Mutating a nanobody against a Meloidogyne graminicola PAZ domain-containing protein

Target, the PAZ domain-containing protein (possibly one domain of it): MSQLSNETLLDVFKFLDFYALILIEKTNKHFCAMIKNYEKELAINTDKKMPAVNLIADVLELPFKRLSLCSTITDEQREKLVKTFKGVIIRLTNFGLRGKTYTVIGITSLSANLLTFDFKPYNSTRTQQRTIASHYVTQYHTHLKYPHLPCIHVAHHVPTMYFPPEICEIYEGIGPAMAALRI

Starting nanobody, numbered sequentially along the chain: DVQLVESGGGLVQPGGSLRLSCAASGRISSNEIIGWFRQAPGKAREFVVAISLEGSTIDAVSLEGRFTISRDNAKNTVYLQINSLRPEDTAVYYCASVRATPDVNILRPSYWDYWGQGTLVTVSS

Folding the sequences together gives this model.
């Protein structure tokens, strides 16, 4: 089978959306070099990171409007998410936590609107049980767009080891994510 | 311990509506989730919908939004409104509860700590 020319490959890349290009970039050094060399022609910025919710939508093969529904994901769907996210480095995007990075160790079964944790308010001796979603309302005055999505479980963080996907972006370590997409 | 008592089951025509109740009593933790499962004849018990004490809800994607859960904090009672009833909704409906810890899988009956006796819903033409 003959190898495609760079011009032909570039034409194919122009039909891919930004997040598909980022994923392809991570899987092949030749494609990585092409994508970086032709950023202007592809109308992309390779320093932009993929939002975690976009990766979730791709893995689950769901349109974004379905992600906001009050519905569970199946055990099979959650297993696909775990395979995709485990070992990936995420970066937080919300104002209070922007720029911090963490290694993913799992995906919760419970969604952000149900999963609880113990929160200790500043200068208080009492802990409170809060859901992840209610914590964002109370602490950041932010209503989650996707409160029914499972949370991303990360290593070594207090007061919580769980983040709603909508405040996360994929920073690096996406190899398992590319395999899950089966390009 | 948590005690759960269902009521409101019965015979309904297709297209009808029914409201089930689950009265909860006992030691109810602040992170308790109360939900509904159903078991059709010859089938496994399946998750339907759940609500937290804060009022957050989640339902099974297969139910297409025909099931609405609500709660009355003063009565410690959870309600399941079932609309546009179909013959395939015929099942015993169980109320159940579990604490919303990170290790819980709400889709699986084995993770739920407390169960009611069940109430039968029959949808017949």
């Amino acid at each position: 089978m003959s190898q495609l020319s760079n011009e032909t490959l570039l034409d194919v890349f122009k039909f891919l959306d930004f997040y598909a290009l980022i994923l392809i970039e991570k899987t092949n050094k030749h494609f990585c070099a092409m994508i970086k060399n032709y950023e202007k022609e592809l109308a992309i910025n390779t320093d932009k990171k993929m939002p975690a919710v976009n990766l979730i939508a791709d893995v689950l093969e769901l349109p974004f409007k379905r992600l906001s529904l009050c519905s569970t994901i199946t055990d099979e769907q959650r297993e696909k998410l775990v395979k995709t996210f485990k070992g990936v480095i995420i970066r937080l995007t919300n104002f209070g936590l922007r720029g911090k990075t963490y290694t993913v160790i799992g995906i919760t079964s419970l969604s952000a609107n149900l999963l609880t944790f113990d929160f200790k308010p500043y200068n208080s001796t009492r802990t409170q049980q809060r859901t992840i979603a209610s914590h964002y309302v109370t602490q950041y005055h932010t209503h989650l767009k996707y409160p029914h999505l499972p949370c991303i479980h990360v290593a070594h963080h207090v007061p919580t080891m769980y983040f709603p996907p909508e405040i996360c972006e994929i920073y690096e370590g996406i190899g398992p994510a590319m395999a899950a997409l089966r390009i | 311990d948590v005690q759960l008592v269902e009521s409101g089951g019965g015979l309904v025509q297709p297209g009808g509506s029914l409201r089930l109740s689950c009265a909860a009593s006992g030691r109810i933790s602040s992170n308790e989730i109360i939900g509904w499962f159903r078991q059709a004849p010859g089938k496994a018990r399946e998750f339907v919908v759940a609500i937290s004490l804060e009022g957050s809800t989640i339902d099974a994607v297969s139910l297409e939004g025909r099931f609405t859960i609500s709660r009355d904090n003063a009565k410690n009672t959870v309600y399941l409104q079932i609309n546009s009833l179909r013959p395939e909704d015929t099942a015993v409906y169980y109320c159940a509860s579990v604490r919303a810890t990170p290790d819980v899988n709400i889709l699986r009956p084995s993770y739920w700590d407390y169960w009611g006796q069940g109430t039968l819903v029959t949808v017949s033409s």

All structures and binding effects here are computed predictions, and none is measured.

The first mutant carries S30→N and V104→Q. Its predicted binding is likely far worse than that of the starting design, which remains the running best. In CDR1, S30 hydrogen-bonds to target Q129; in CDR3, V104 rests against target L110 while its backbone bonds to target S109. The mutant has no reliable pose, so its contacts are unknown. Polar glutamine may be a poor partner for leucine, but either mutation could be responsible.

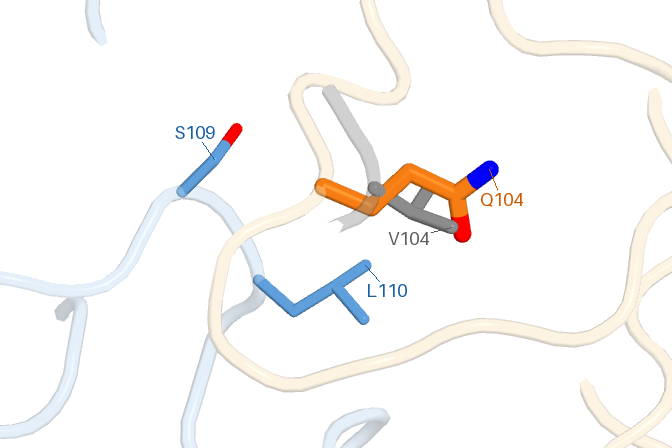
V104→Q overlaid on the earlier pose near target S109 and L110, with the old side chain gray, the new one orange and target residues blue. Only one of the repeated predictions is pictured each time, with dashes for its possible hydrogen bonds; the text follows the consensus of the predictions, so the two can differ.

The I33→Y and N105→E pair is predicted to hurt binding badly, and is dropped. I33 in CDR1 lies against target L114, and N105 in CDR3 hydrogen-bonds to target D75 and S109. No dependable complex emerges. Tyrosine may crowd the leucine, and glutamate would bring a negative charge toward the aspartate.

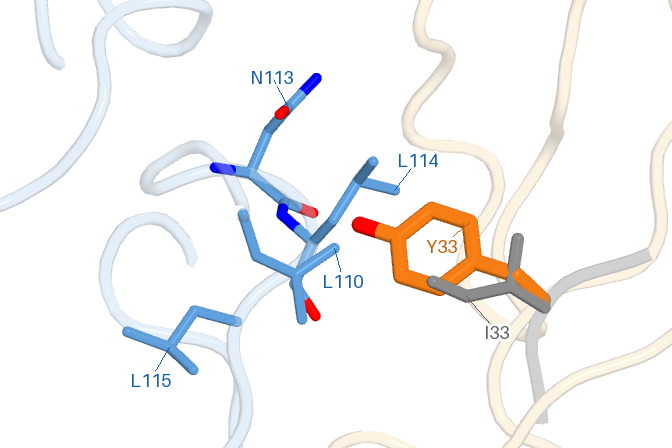
I33→Y overlaid on the earlier pose near target L110, N113, L114 and L115.

Consequence of S52→D with N105→Q: greatly weakened binding in the prediction. S52 in CDR2 only grazes target L114, and again the mutant finds no convincing placement. Glutamine keeps the neutral amide at binder position 105, so charge there cannot explain this loss. Its extra length might, as might an aspartate beside the target's leucine.

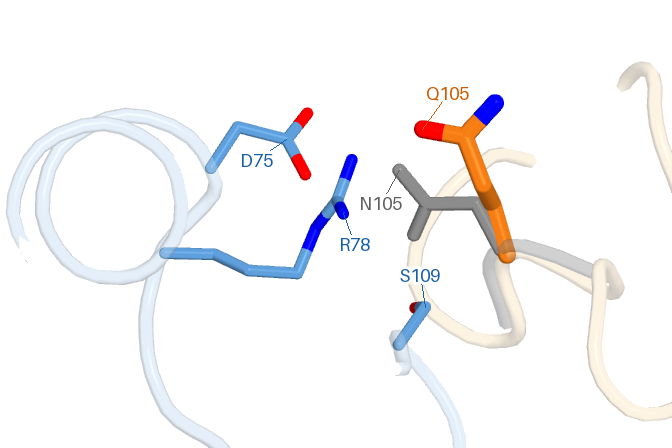
N105→Q overlaid on the earlier pose near target D75, R78 and S109.

With S56→G, I58→D and T101→R, predicted binding improves, and all three enter the running best. In CDR2, I58 lies against target S71, T72 and L114; D58 keeps the L114 contact and adds a hydrogen bond to target S111. G56 gives up the serine's bond to the backbone of target N113, but binder S52 now bonds to that backbone and meets L114. Binder I33 also reaches target L110, while binder N31 loses its bond to target T116. CDR3 position 101 hardly contacts the target with either side chain. The gain plausibly comes from a better polar fit along CDR2, though no mutation is isolated.

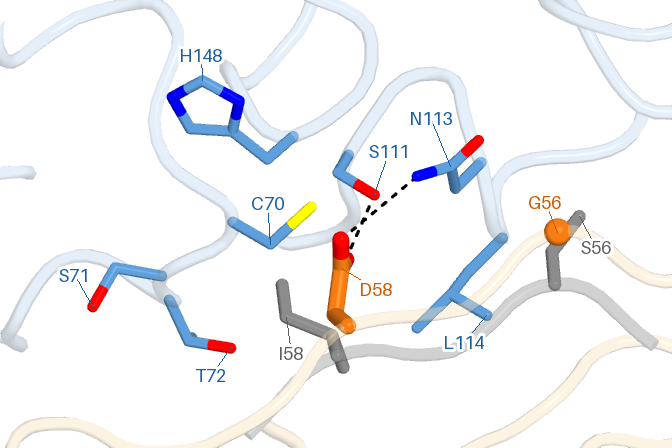
I58→D and S56→G with target S71, T72, S111, N113 and L114.

The N31→Q and N105→D mutant seems, by computation, to hurt binding and is set aside. N31 in CDR1 sits against target T116 and Q129, whereas the longer glutamine holds no lasting contact. D105 replaces a hydrogen bond to target D75 with two negative charges close together. Repulsion and the missing CDR1 contact could both contribute.

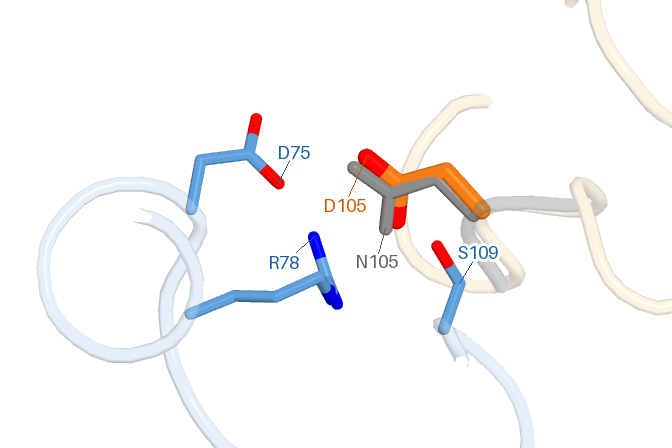
N105→D with target D75, R78 and S109.

For I33→W, S52→N and N105→R, predicted binding is likely far below that of the running best. The original residues supply, respectively, packing against target L110 and L114, a bond to the target N113 backbone, and a bond to target D75. All three replacements are larger, and no trustworthy pose results, so crowding is a reasonable guess. A positive charge offered to D75 does not rescue this combination.

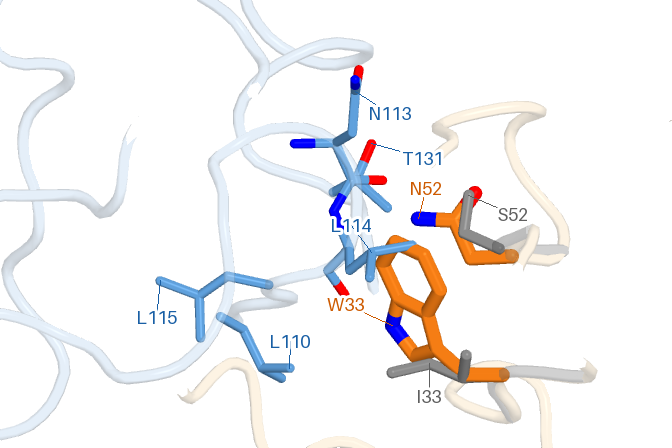
I33→W and S52→N overlaid on the earlier pose near target L110, N113, L114 and L115.

The CDR2 pair A50→S and E54→A is expected to hurt binding severely. A50 only brushes target L114, but E54 lies along target R130 and S134 and hydrogen-bonds to S134 and to both the side chain and backbone of target T131. The mutant cannot be placed with confidence. Alanine has neither the reach nor the polar tip for those bonds, making it the likelier cause.

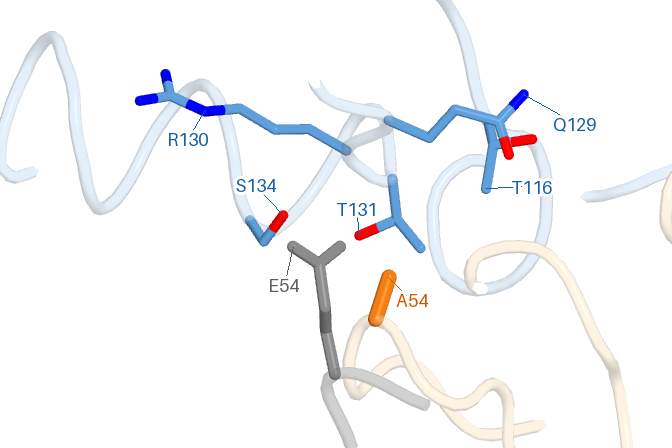
E54→A overlaid on the earlier pose near target R130, T131 and S134.

Consequence of E54→N with G56→P: much weaker modelled binding, leaving the running best unchanged. N54 only skims target Q129 and T131, P56 meets target S134, and the binder shifts. Binder S52 and T57 lose their bonds to target N113, and binder D58 its bond to target S111. New contacts from binder P102 evidently do not compensate. Asparagine may be too short, and rigid proline may reshape CDR2.

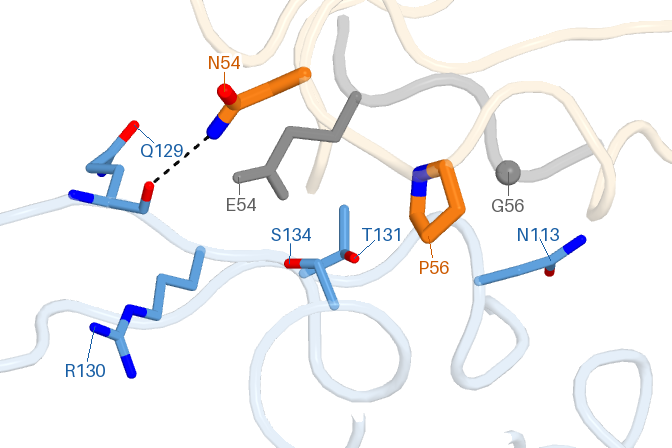
E54→N and G56→P with target N113, Q129, T131 and S134.

With E54→Q and L107→I, computed binding improves, and both are carried forward. Q54 retains the glutamate's packing on target R130 and S134 and its bonds to S134 and the target T131 backbone, and adds a bond to the target Q129 backbone. Glutamine has the same reach, and its amide can donate hydrogen bonds as well as accept them, which may suit this exposed backbone. In CDR3, I107 keeps the leucine's contact with target T72 but not T74. Binder P102 gains packing on target T108 and L115, so the credit may be shared.

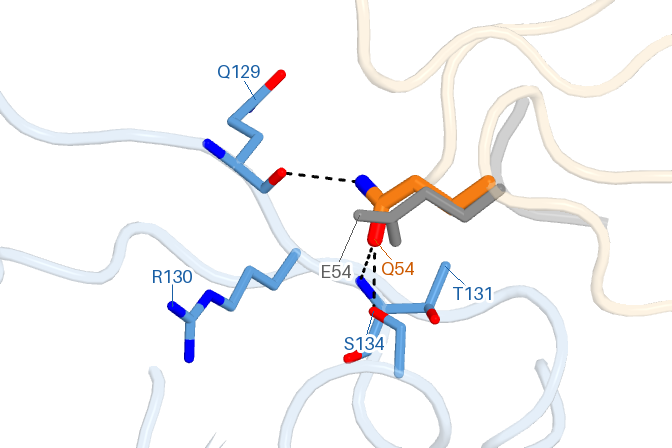
E54→Q with target Q129, R130, T131 and S134.

The Q54→D and D58→I mutant appears to hurt predicted binding and is not kept. The shorter D54 still bonds to target T131 and S134, but loses the backbone bonds and the contact with target R130. I58 trades bonds to target S111 and N113 for packing on target S71, T72 and H148. Binder D59 regains backbone bonds to target C70 and T72, while binder S30 loses target Q129. The result fits a preference for length at binder position 54 and polarity at 58, without separating them.

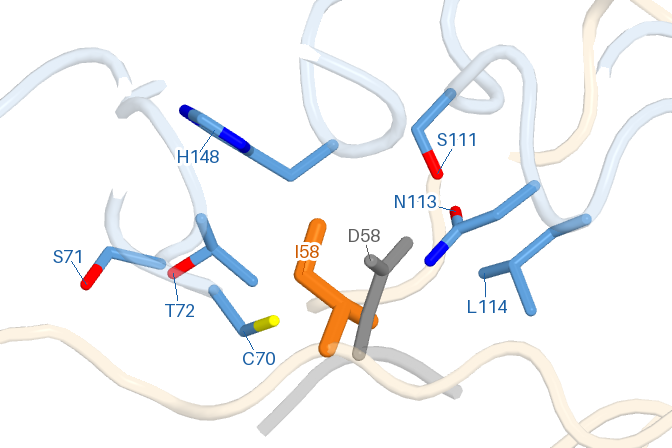
D58→I with target S71, T72, S111, N113, L114 and H148.

For N31→H and P102→G, predicted binding is likely worse than that of the running best. H31 keeps the packing on target Q129 but loses the backbone bond to it and the contact with target T116. P102 in CDR3 nestles against target T108, L115 and Y162, with backbone bonds to target S109 and L110; G102 has just a backbone bond to T116. Removing the ring probably costs both nonpolar contact and loop rigidity.

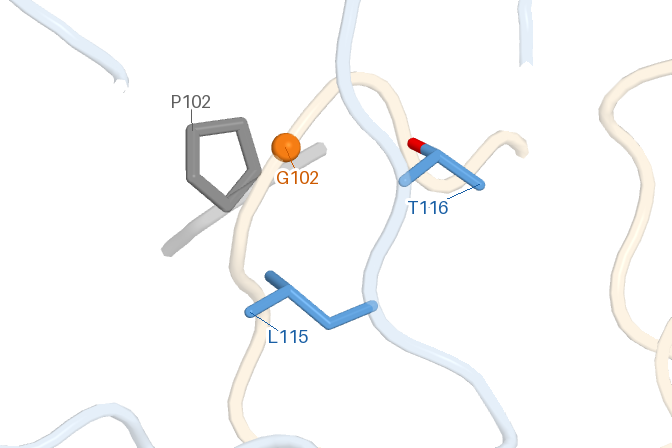
P102→G near target L115 and T116, with the old binder overlaid on the new pose.

Together, Q54→G, R101→G and P102→I are predicted to hurt binding heavily. G54 makes no persistent contact, abandoning target Q129, R130, T131 and S134. I102 keeps only target Y162 among the proline's partners, suggesting that a nonpolar side chain alone does not reproduce the ring's fit. Binder position 101 stays marginal to the interface, although glycine could loosen the loop.

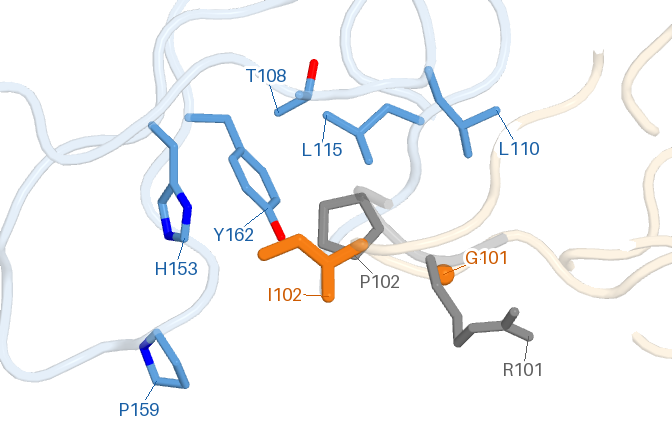
P102→I and R101→G with target T108, L110, L115 and Y162.

Consequence of T57→N, D59→W and I107→S: sharply weakened binding in the model. In CDR2, T57 bonds through its backbone to target N113 and D59 bonds to target S71; neither replacement keeps a stable contact. The small S107 scarcely reaches target T72. The binder moves, and its Q54 and D58 lose bonds too, possibly because bulky tryptophan displaces the loop.

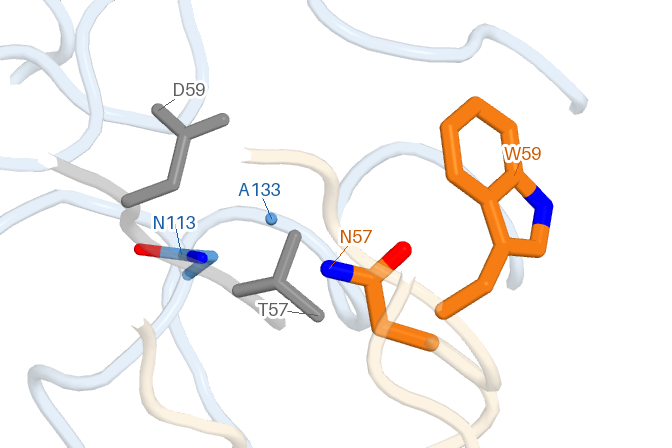
T57→N and D59→W near target N113 and A133, with the old binder overlaid on the new pose.

With L53→Y and A100→S, predicted binding improves, and this mutant becomes the running best. A100 in CDR3 only grazes target L110, L114 and T116. S100 hydrogen-bonds to the backbone of L114 and T116 and to the T116 side chain, and rests against T116. A small hydroxyl seems well suited to these nearby polar groups, even though binder Q54 loses its bonds to target T131 and S134. CDR2 position 53 has no consistent contact before or after, so serine is the likelier contributor.

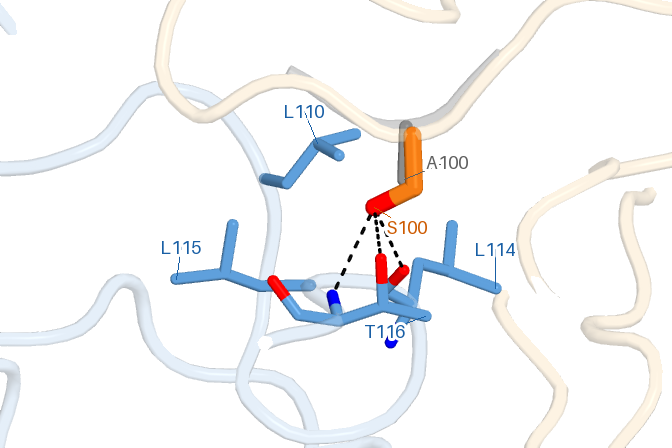
A100→S with target L110, L114, L115 and T116.

The N31→D and S52→Y mutant seems very damaging to computed binding and is discarded. N31 contacts target T116 and Q129, while S52 fits against target L114 and bonds to the target N113 backbone. No credible pose is found. Tyrosine may not fit where serine does, and the new charge in CDR1 could add to the loss.

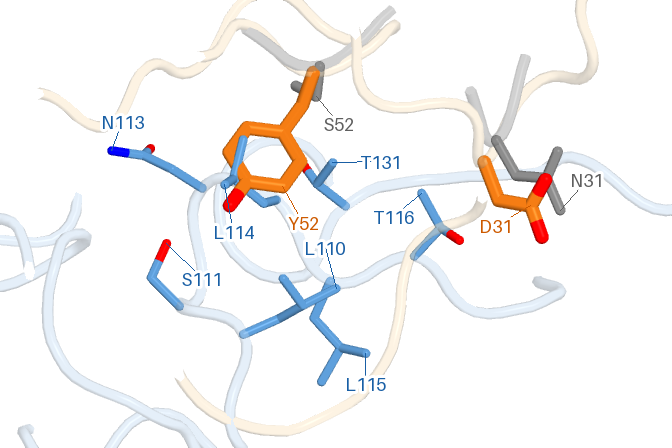
S52→Y and N31→D overlaid on the earlier pose near target N113, L114 and T116.

For T57→S and I107→L, predicted binding is likely about equal to that of the running best, which is retained. S57 keeps the backbone bond to target N113 but not the one to target H148. L107 meets target T72 as isoleucine does, although binder I106 loses that contact. Both positions appear to tolerate these close substitutes.

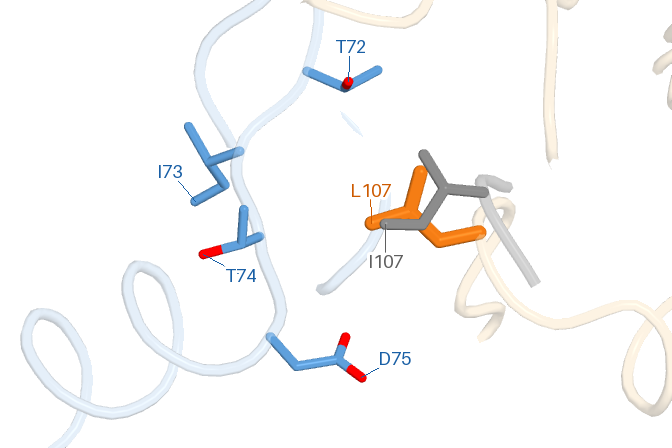
I107→L with target T72, I73, T74 and D75.

The S30→K and T57→P pair is predicted to hurt binding greatly and is dropped. K30 loses the serine's hydrogen bond and only brushes target Q129. P57 loses the backbone bonds to target N113 and H148, and binder S52 and Q54 lose bonds as well. Proline has no backbone NH and restricts the chain, which may disturb CDR2 more than new contacts from binder positions 59 to 61 can offset.

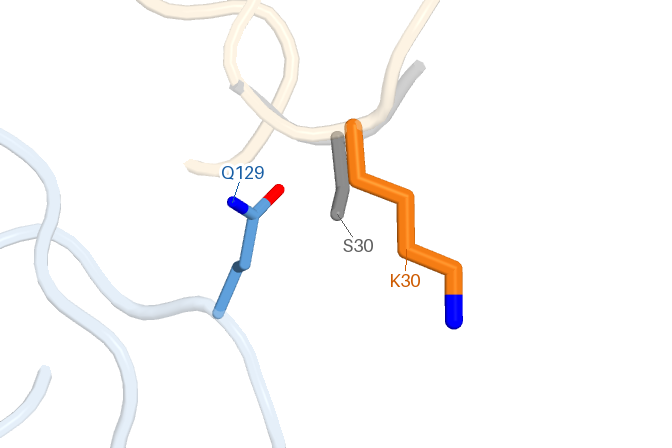
S30→K with target Q129.

The best design overall carries L53→Y, E54→Q, S56→G, I58→D, A100→S, T101→R and L107→I. It is predicted to bind far better than the start, with a confidently modelled interface.

Final nanobody: DVQLVESGGGLVQPGGSLRLSCAASGRISSNEIIGWFRQAPGKAREFVVAISYQGGTDDAVSLEGRFTISRDNAKNTVYLQINSLRPEDTAVYYCASVRSRPDVNIIRPSYWDYWGQGTLVTVSS

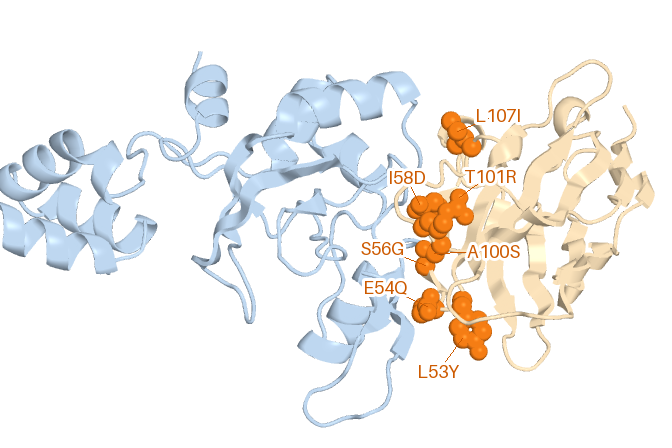
The final complex, with the target pale blue, the binder pale orange and side chains that differ from the start as orange spheres.

The predictions favor a binder that combines compact nonpolar contacts with closely fitted hydrogen bonds around target residues 108 to 116. Binder I33 and V104 cover target L110, with I33 also on L114, and binder P102 fits against target T108, L115 and Y162. Small hydroxyls at binder positions 52 and 100 reach the target backbone, aspartate at 58 bonds to target S111, and threonine or serine at 57 preserves the backbone bond to target N113.

On one flank, the predictions favor a long polar side chain at binder position 54, glutamine in the best design, along target Q129 to S134, with binder S30 and N31 beside Q129. On the other, they favor isoleucine or leucine at binder position 107 against target T72, and binder D59 bonding to target S71. Target D75 pairs with binder N105 and forms a salt bridge with binder R108.

The changes to avoid are aromatic bulk at binder positions 33, 52 and 59, proline at 56 or 57, a shorter side chain at 54, and replacement of N31, P102 or N105, including an acid facing target D75. Every mutant combines several mutations, so each of these preferences is an inference.